Fitting a nanobody to a NUMOD4 domain

How can a small binder cover exposed aromatic and aliphatic side chains while satisfying the charged groups around them? That is the problem posed by this site on a NUMOD4 domain-containing protein from Clostridium botulinum. Every structure and binding effect here is computed, and nothing has been measured.

The target sequence: MNEIWKEIDGFRNIYYISNLGRVLSFKKIKNGKVMQGTIDKDGYMQVGLTNKKGKKFKKKIHRLVTKVFIPNPNNLPQVNHIDGNKLNNNINNL

The starting nanobody: QVQLQESGGGLVQAGGSLRLSCAASGNTDLLSVMGWYRQAPGKEREFVAAIFRDGITRYADSVKGRFTISRDNAKNTVYLQMNSLKPEDTAVYYCASIVYDYWGQGTQVTVSS

Computed backbone of the complex, before any changes:
Amino acid sequence: MNEIWKEIDGFRNIYYISNLGRVLSFKKIKNGKVMQGTIDKDGYMQVGLTNKKGKKFKKKIHRLVTKVFIPNPNNLPQVNHIDGNKLNNNINNL
Amino acid sequence: QVQLQESGGGLVQAGGSLRLSCAASGNTDLLSVMGWYRQAPGKEREFVAAIFRDGITRYADSVKGRFTISRDNAKNTVYLQMNSLKPEDTAVYYCASIVYDYWGQGTQVTVSS
């Protein structure tokens, strides 16, 4: 499966998300680097993103992957890890 | 696995131009984000430019407007056109498959004043 990258909404020219659950950063410190992320209290992988205005956000990787790569007609989407591994954010597992 | 081979480095006068090439072979699925990095003597390796398979590009601020990255997906080759070169651009330039951490051996670029 080819890895496909798309821009993360609200972070133009800064952060990209792949269909394999990787986040790539082009901020000065992390120019062209895959972000490691952290695990939240519920076991989900998250990343800290900073927009051009300096505002900081924490984003769950599984939600980024599904929002970008899977159209969801529901206003309150539910995302489930098919293999039960909350760290496996490949689109095929969501 | 991927193998990357750079070419096109050399000695050039300040204000001149060079074009670097990076030929990739092996598993082409691993070439989704390609880029150039450089390392000057006594300094850490630094990002220069990146190009996605679909043609989206990103540049370091220090080279924006002077350098252009491009790719030919049919040839699995990535290029770096370097214009208006400065002595500060002197470095070994490395081609990389960024996400998968594959690197070429590097090509020397020397810009004399």
């Amino acid at each position: 499966m080819n890895e496909i990258w798309k821009e993360i909404d609200g972070f133009r020219n800064i952060y990209y998300i792949s269909n394999l659950g990787r986040v790539l950063s082009f901020k000065k410190i992390k120019n062209g680097k895959v972000m490691q992320g952290t695990i939240d209290k519920d076991g989900y992988m998250q990343v800290g993103l900073t927009n051009k205005k300096g505002k900081k956000f924490k984003k769950k990787i599984h939600r980024l992957v599904t929002k970008v790569f899977i159209p969801n007609p529901n206003n309150l989407p539910q995302v489930n890890h098919i293999d039960g591994n909350k760290l496996n954010n490949n689109i095929n597992n969501l | 696995q991927v193998q990357l081979q750079e070419s096109g480095g050399g000695l050039v006068q300040a204000g001149g131009s060079l074009r670097l090439s990076c030929a990739a072979s092996g598993n082409t699925d691993l070439l989704s984000v390609m880029g150039w990095y450089r390392q000057a003597p006594g300094k850490e390796r630094e990002f220069v430019a990146a190009i996605f398979r679909d043609g989206i590009t990103r540049y370091a601020d220090s080279v924006k407007g002077r350098f252009t990255i491009s790719r030919d997906n049919a040839k699995n080759t990535v290029y770096l056109q370097m214009n208006s070169l400065k002595p500060e651009d002197t470095a070994v330039y490395y081609c990389a498959s960024i996400v998968y951490d594959y690197w070429g051996q590097g090509t020397q670029v020397t810009v004399s004043s």

Numbering runs sequentially along each chain, without an antibody scheme. The target's strands present Trp5, Tyr16, Arg22, Leu24 and Val34, with Glu3, Asn13 and Phe26 in loops. Each step makes one or two substitutions in the template, the best binder so far, and is judged against it.

What do p.Val33Glu and p.Tyr100Lys together do to affinity? They lower it sharply in the prediction. In the template, CDR1's Val33 rests against target Trp5 and Leu24, and CDR3's Tyr100 hydrogen-bonds to target Glu3. The variant has no reliable pose. Burying a carboxylate against nonpolar groups is a plausible cost, but either substitution could be responsible.

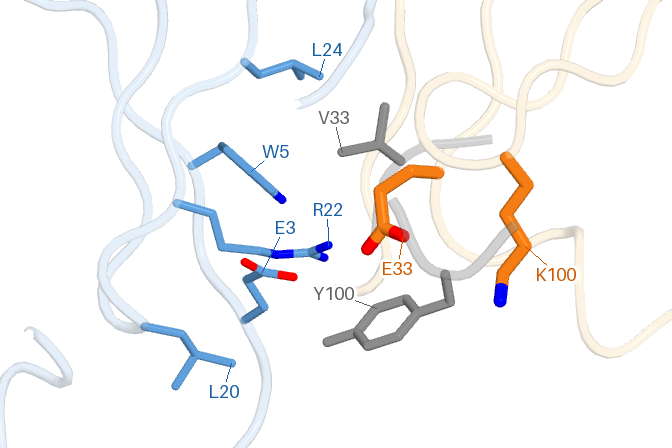
Substitutions p.Val33Glu and p.Tyr100Lys near target Glu3, Trp5 and Leu24, with old side chains gray, new ones orange and target residues blue. Dashes in these pictures mark polar contacts in a single prediction; some don't hold up in repeat predictions, and the text doesn't count them.

Suppose someone claims that p.Ile98Asn makes a better binder: do you agree? The prediction disagrees, and by a wide margin. Ile98 in CDR3 lies against target Gly32, and with asparagine the complex cannot be placed with confidence. Glycine has no side chain, so a nonpolar neighbor may cover it better than an amide that needs partners.

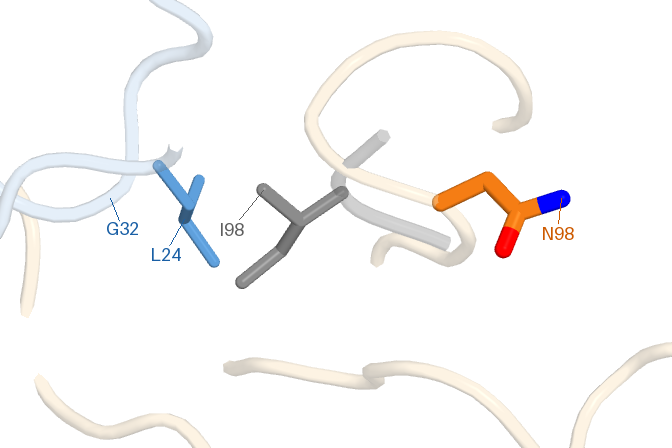
Substitution p.Ile98Asn laid onto the template's pose, with target Leu24 and Gly32.

True or false: would p.Arg58Tyr cost some binding? True, predicted binding is lost. Arg58 in CDR2 lies along target Asn13 and Phe26. Tyrosine keeps Phe26 and hydrogen-bonds to its backbone but gives up Asn13, suggesting that the new bond cannot replace arginine's flexible reach.

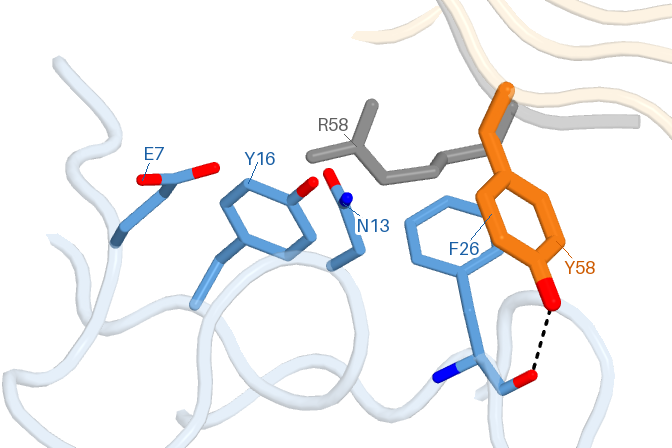
Substitution p.Arg58Tyr beside target Asn13, Tyr16 and Phe26.

With p.Arg58Phe, would the binder hold on more firmly? No, it is expected to hold far less firmly. Arginine's contacts with target Asn13 and Phe26 give way to an uncertain pose. Phenylalanine lacks even tyrosine's hydroxyl, so this position appears to favor a polar tip.

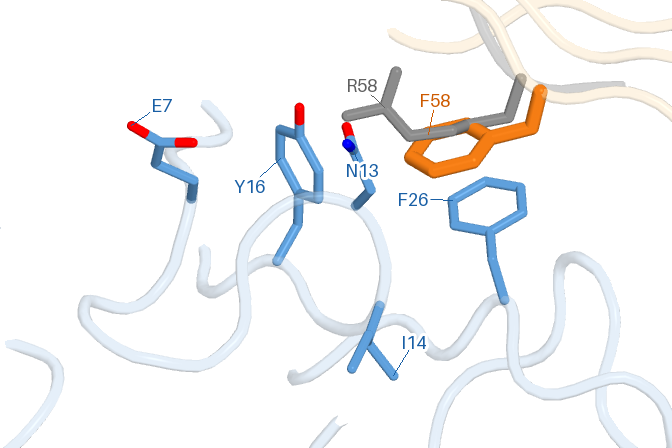
Substitution p.Arg58Phe beside target Asn13, Tyr16 and Phe26.

Does p.Val99Thr disrupt association? No, the model has it promoting association. Val99 in CDR3 touches target Trp5, Arg22 and Val34. Threonine keeps Trp5 and Val34, adds Leu24, and hydrogen-bonds to Arg22 through both backbone and side chain. Swapping a methyl for a hydroxyl preserves the branched shape and probably suits this border between nonpolar and charged surface. Thr99 joins the template.

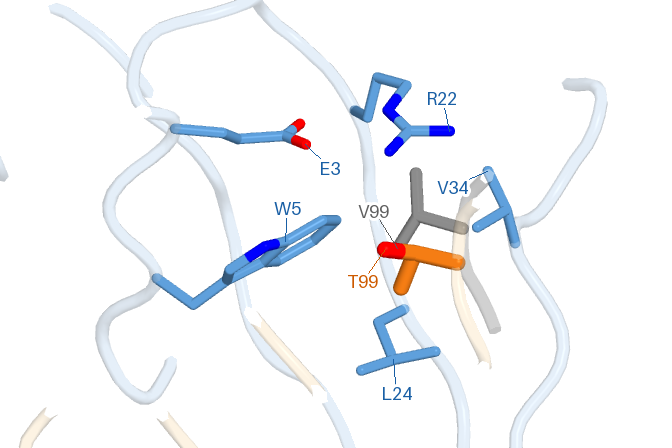
Substitution p.Val99Thr among target Trp5, Arg22, Leu24 and Val34.

Would you estimate that p.Val33Phe with p.Thr99Tyr improves, impairs or maintains binding? The pair likely impairs it severely. Both template residues fit against target Trp5 and Leu24, and Thr99 also bonds to Arg22. No dependable pose emerges with the two rings, perhaps because of crowding, though their effects cannot be separated.

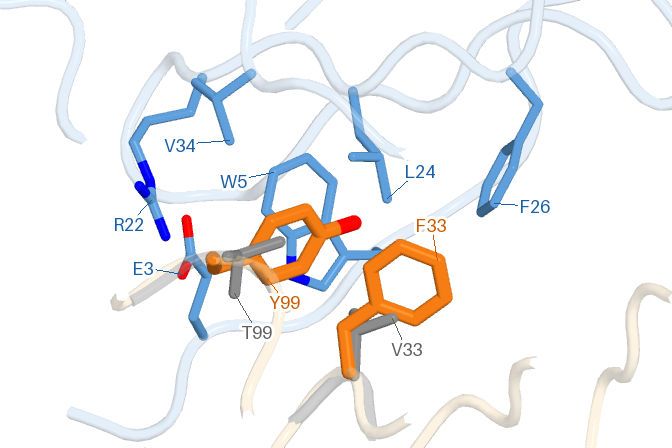
Substitutions p.Val33Phe and p.Thr99Tyr laid onto the template's pose, with target Trp5, Arg22, Leu24 and Val34.

What happens to affinity with p.Phe52Leu? Computed affinity falls. Phe52 in CDR2 spans target Trp5, Tyr16, Leu24 and Phe26, whereas leucine reaches only Trp5 and Tyr16. The binder's Thr99 also loses a hydrogen bond to target Arg22. Being hydrophobic seems insufficient here without the breadth of a ring.

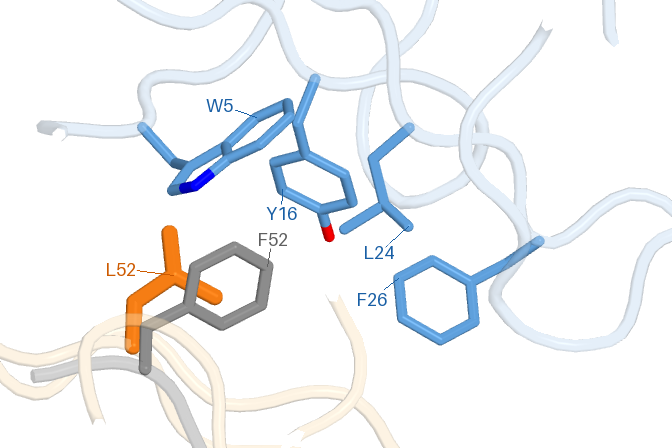
Substitution p.Phe52Leu among target Trp5, Tyr16, Leu24 and Phe26.

Would you agree that p.Ala50Leu gives a better binder? The model says it binds worse. Either residue at this CDR2 position touches target Phe26, but with leucine the binder's Phe52 loses Phe26 and its Val33 loses target Leu24. The extra bulk probably props the surfaces apart.

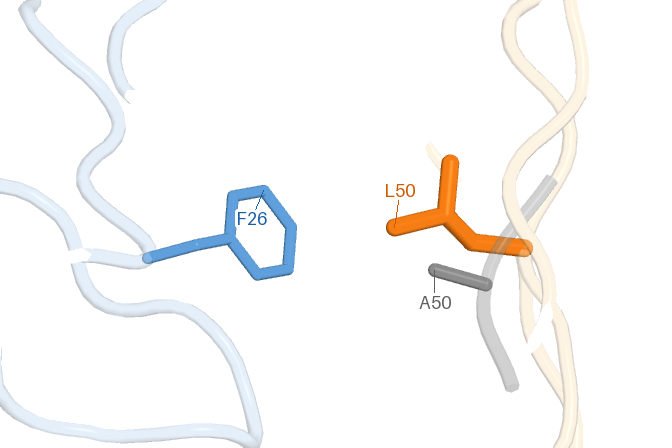
Substitution p.Ala50Leu against target Phe26.

Is it true that p.Ser32Lys with p.Asp54Asn sacrifices binding? Yes, a great deal is predicted to be lost. Ser32 in CDR1 hydrogen-bonds to target Trp5, which Asp54 in CDR2 only grazes. The variant's placement is unresolved. Losing the short serine bond is one possible reason, although neither substitution is tested alone.

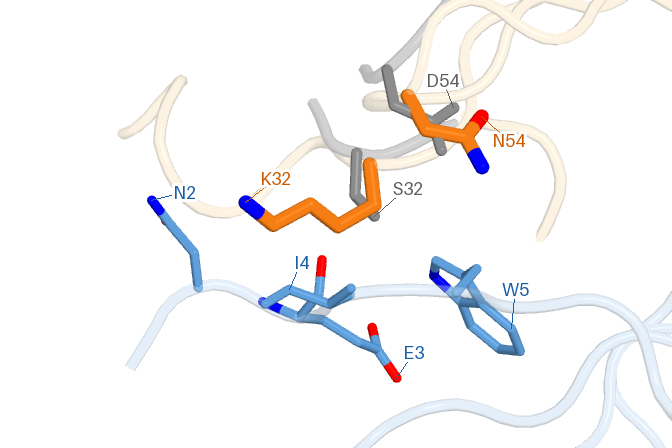
Substitutions p.Ser32Lys and p.Asp54Asn laid onto the template's pose, with target Asn2, Glu3 and Trp5.

Would p.Asp29Gly tighten the binder's hold? No, the modelled hold is about as firm as before. Aspartate and glycine alike merely brush target Asn2 from the edge of CDR1. The binder's Thr99 loses a hydrogen bond to target Arg22, so that bond may be dispensable. The template keeps Asp29.

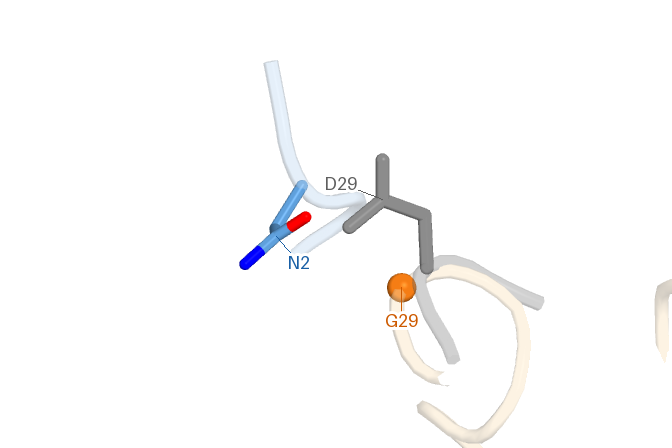
Substitution p.Asp29Gly near target Asn2.

Do p.Ser32Phe and p.Arg58Met disturb association? Yes, heavily, according to the prediction. In the current template, Ser32 bonds to target Trp5, while Arg58 bonds to the backbone of target Asn13 and rests on Asn13 and Phe26. The variant finds no convincing pose. Neither new side chain can donate those hydrogen bonds, and either loss might matter.

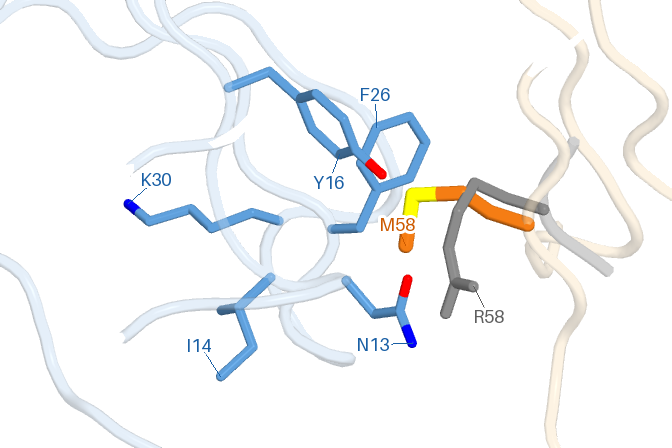
Substitution p.Arg58Met near target Asn13, Tyr16 and Phe26.

How would you expect p.Leu30Arg with p.Ile56Arg to affect binding? They likely improve it. Position 30 in CDR1 makes no lasting target contact before or after. In CDR2, Ile56 only skims target Tyr16, whereas Arg56 hydrogen-bonds to the backbone of target Trp5. Meanwhile, binder Phe52 loses target Phe26, and binder Tyr100 loses its bond to target Glu3. Reaching the strand's backbone may help, but the gain belongs to the pair, and both arginines enter the template.

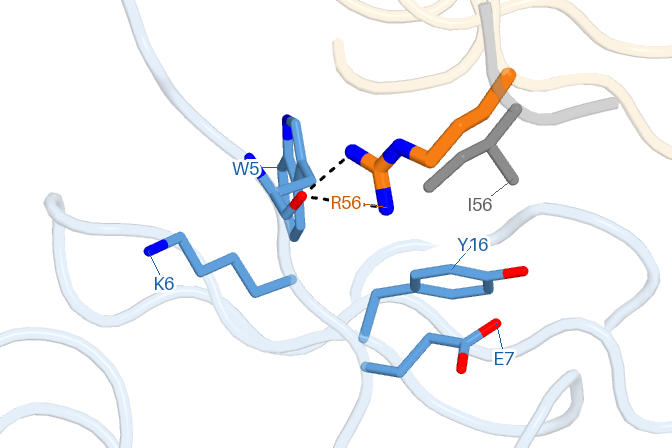
Substitution p.Ile56Arg beside target Trp5, Lys6, Glu7 and Tyr16.

Can you tell what p.Phe52Asn and p.Arg58Asn do to affinity? Predicted affinity drops steeply. Phe52 covers target Trp5, Tyr16 and Leu24, and Arg58 now spans target Asn13, Tyr16 and Phe26. Two short amides yield no trustworthy pose, plausibly because they leave much of that surface uncovered.

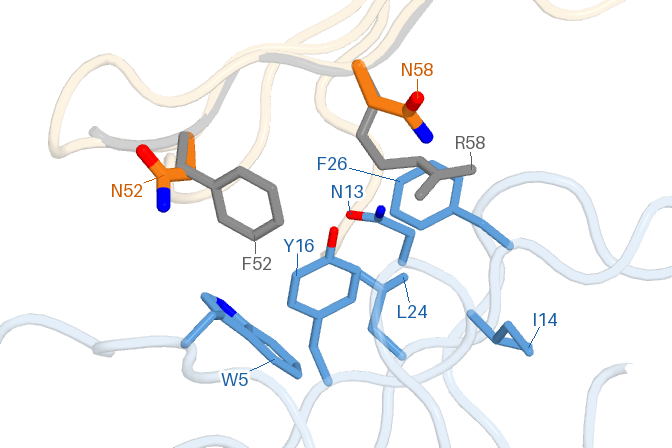
Substitutions p.Phe52Asn and p.Arg58Asn laid onto the template's pose, with target Trp5, Asn13, Tyr16, Leu24 and Phe26.

Is it fair to claim that p.Arg56Trp with p.Arg58Asn beats the template? No, the variant is computed to bind worse. Trp56 leans on target Tyr16 in place of bonding to the Trp5 backbone. Asn58 keeps the Asn13 backbone bond and Phe26 contact but no longer packs against Asn13 or Tyr16. Binder Phe52 regains target Phe26, while binder Tyr100 leaves target Arg22. The added aromatic contacts apparently fail to repay these losses.

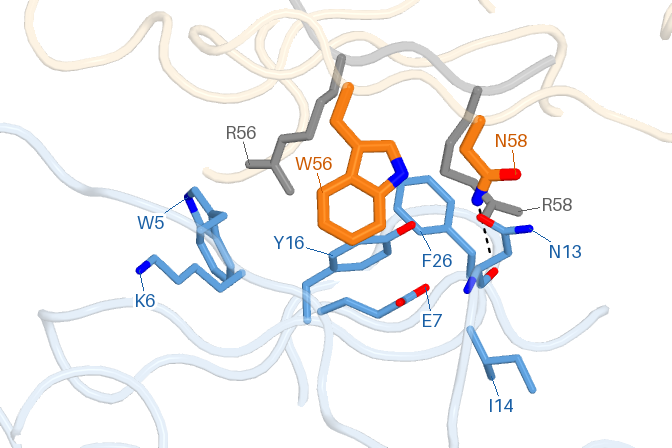
Substitutions p.Arg56Trp and p.Arg58Asn near target Trp5, Asn13, Tyr16 and Phe26.

True or false: do p.Asp29Leu and p.Arg56Asn give up binding? False, predicted binding is about the same. Position 29 still only grazes target Met1 and Asn2. Asn56 lacks arginine's bond to the target Trp5 backbone and just brushes Tyr16. The contacts do not explain the tie, which casts doubt on that bond as the source of the earlier gain. The template stays as it is.

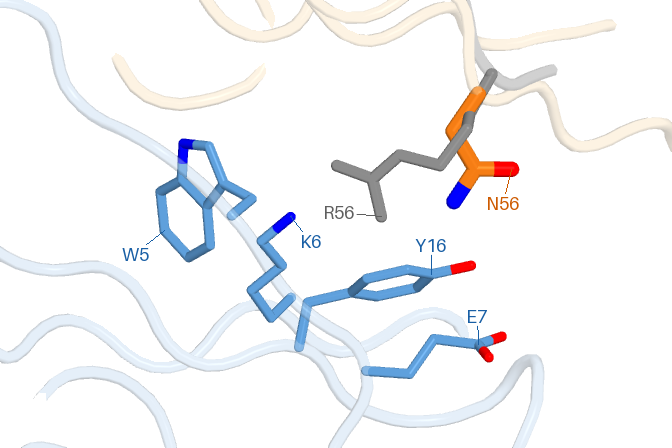
Substitution p.Arg56Asn beside target Trp5 and Tyr16.

Given p.Arg53Lys and p.Tyr100Asp, would the binder grip more firmly? No, less firmly in the model. Either residue at CDR2 position 53 scarcely meets target Asn2. Tyr100 lies against target Arg22, and aspartate replaces that packing with a salt bridge. An exposed ion pair may be worth less than the ring contact, though Lys53 could contribute too.

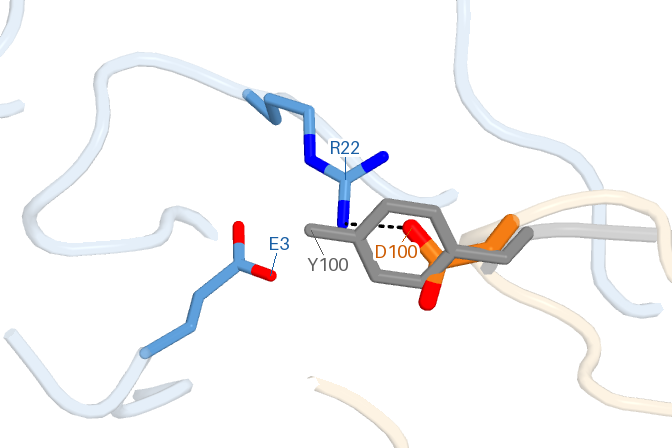
Substitution p.Tyr100Asp near target Glu3 and Arg22.

The best design overall carries p.Leu30Arg, p.Ile56Arg and p.Val99Thr. It is predicted to bind far better than the starting nanobody, with moderate confidence in the modelled interface.

Its sequence: QVQLQESGGGLVQAGGSLRLSCAASGNTDRLSVMGWYRQAPGKEREFVAAIFRDGRTRYADSVKGRFTISRDNAKNTVYLQMNSLKPEDTAVYYCASITYDYWGQGTQVTVSS

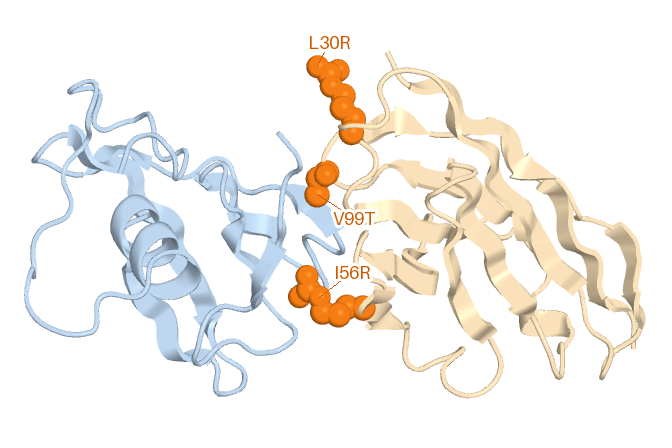
The final complex, with the target pale blue, the binder pale orange and side chains that differ from the start as orange spheres.

What, then, does this target want? The predictions favor close nonpolar coverage of its Trp5, Tyr16, Leu24 and Phe26, bordered by hydrogen bonds. On the binder, that means a broad aromatic at 52, a small residue at 50, a nonpolar side chain at 98 over target Gly32, and compact, polar threonine at 99 beside target Arg22. Position 58 favors arginine, whose long chain packs while its tip reaches the target Asn13 backbone. Framework Phe47 and Tyr37, never varied, complete the contact around target Phe26 and Asn31.

Ser32, Val33 and Tyr100 look worth keeping, though they are changed only in pairs. Arginines at 30 and 56 are favored together, without either being shown essential, and position 29 appears tolerant. The predictions argue against bulk at 50, shrinking 52, an amide at 98 and rings at 58, and against assuming that a new hydrogen bond or salt bridge repays lost packing.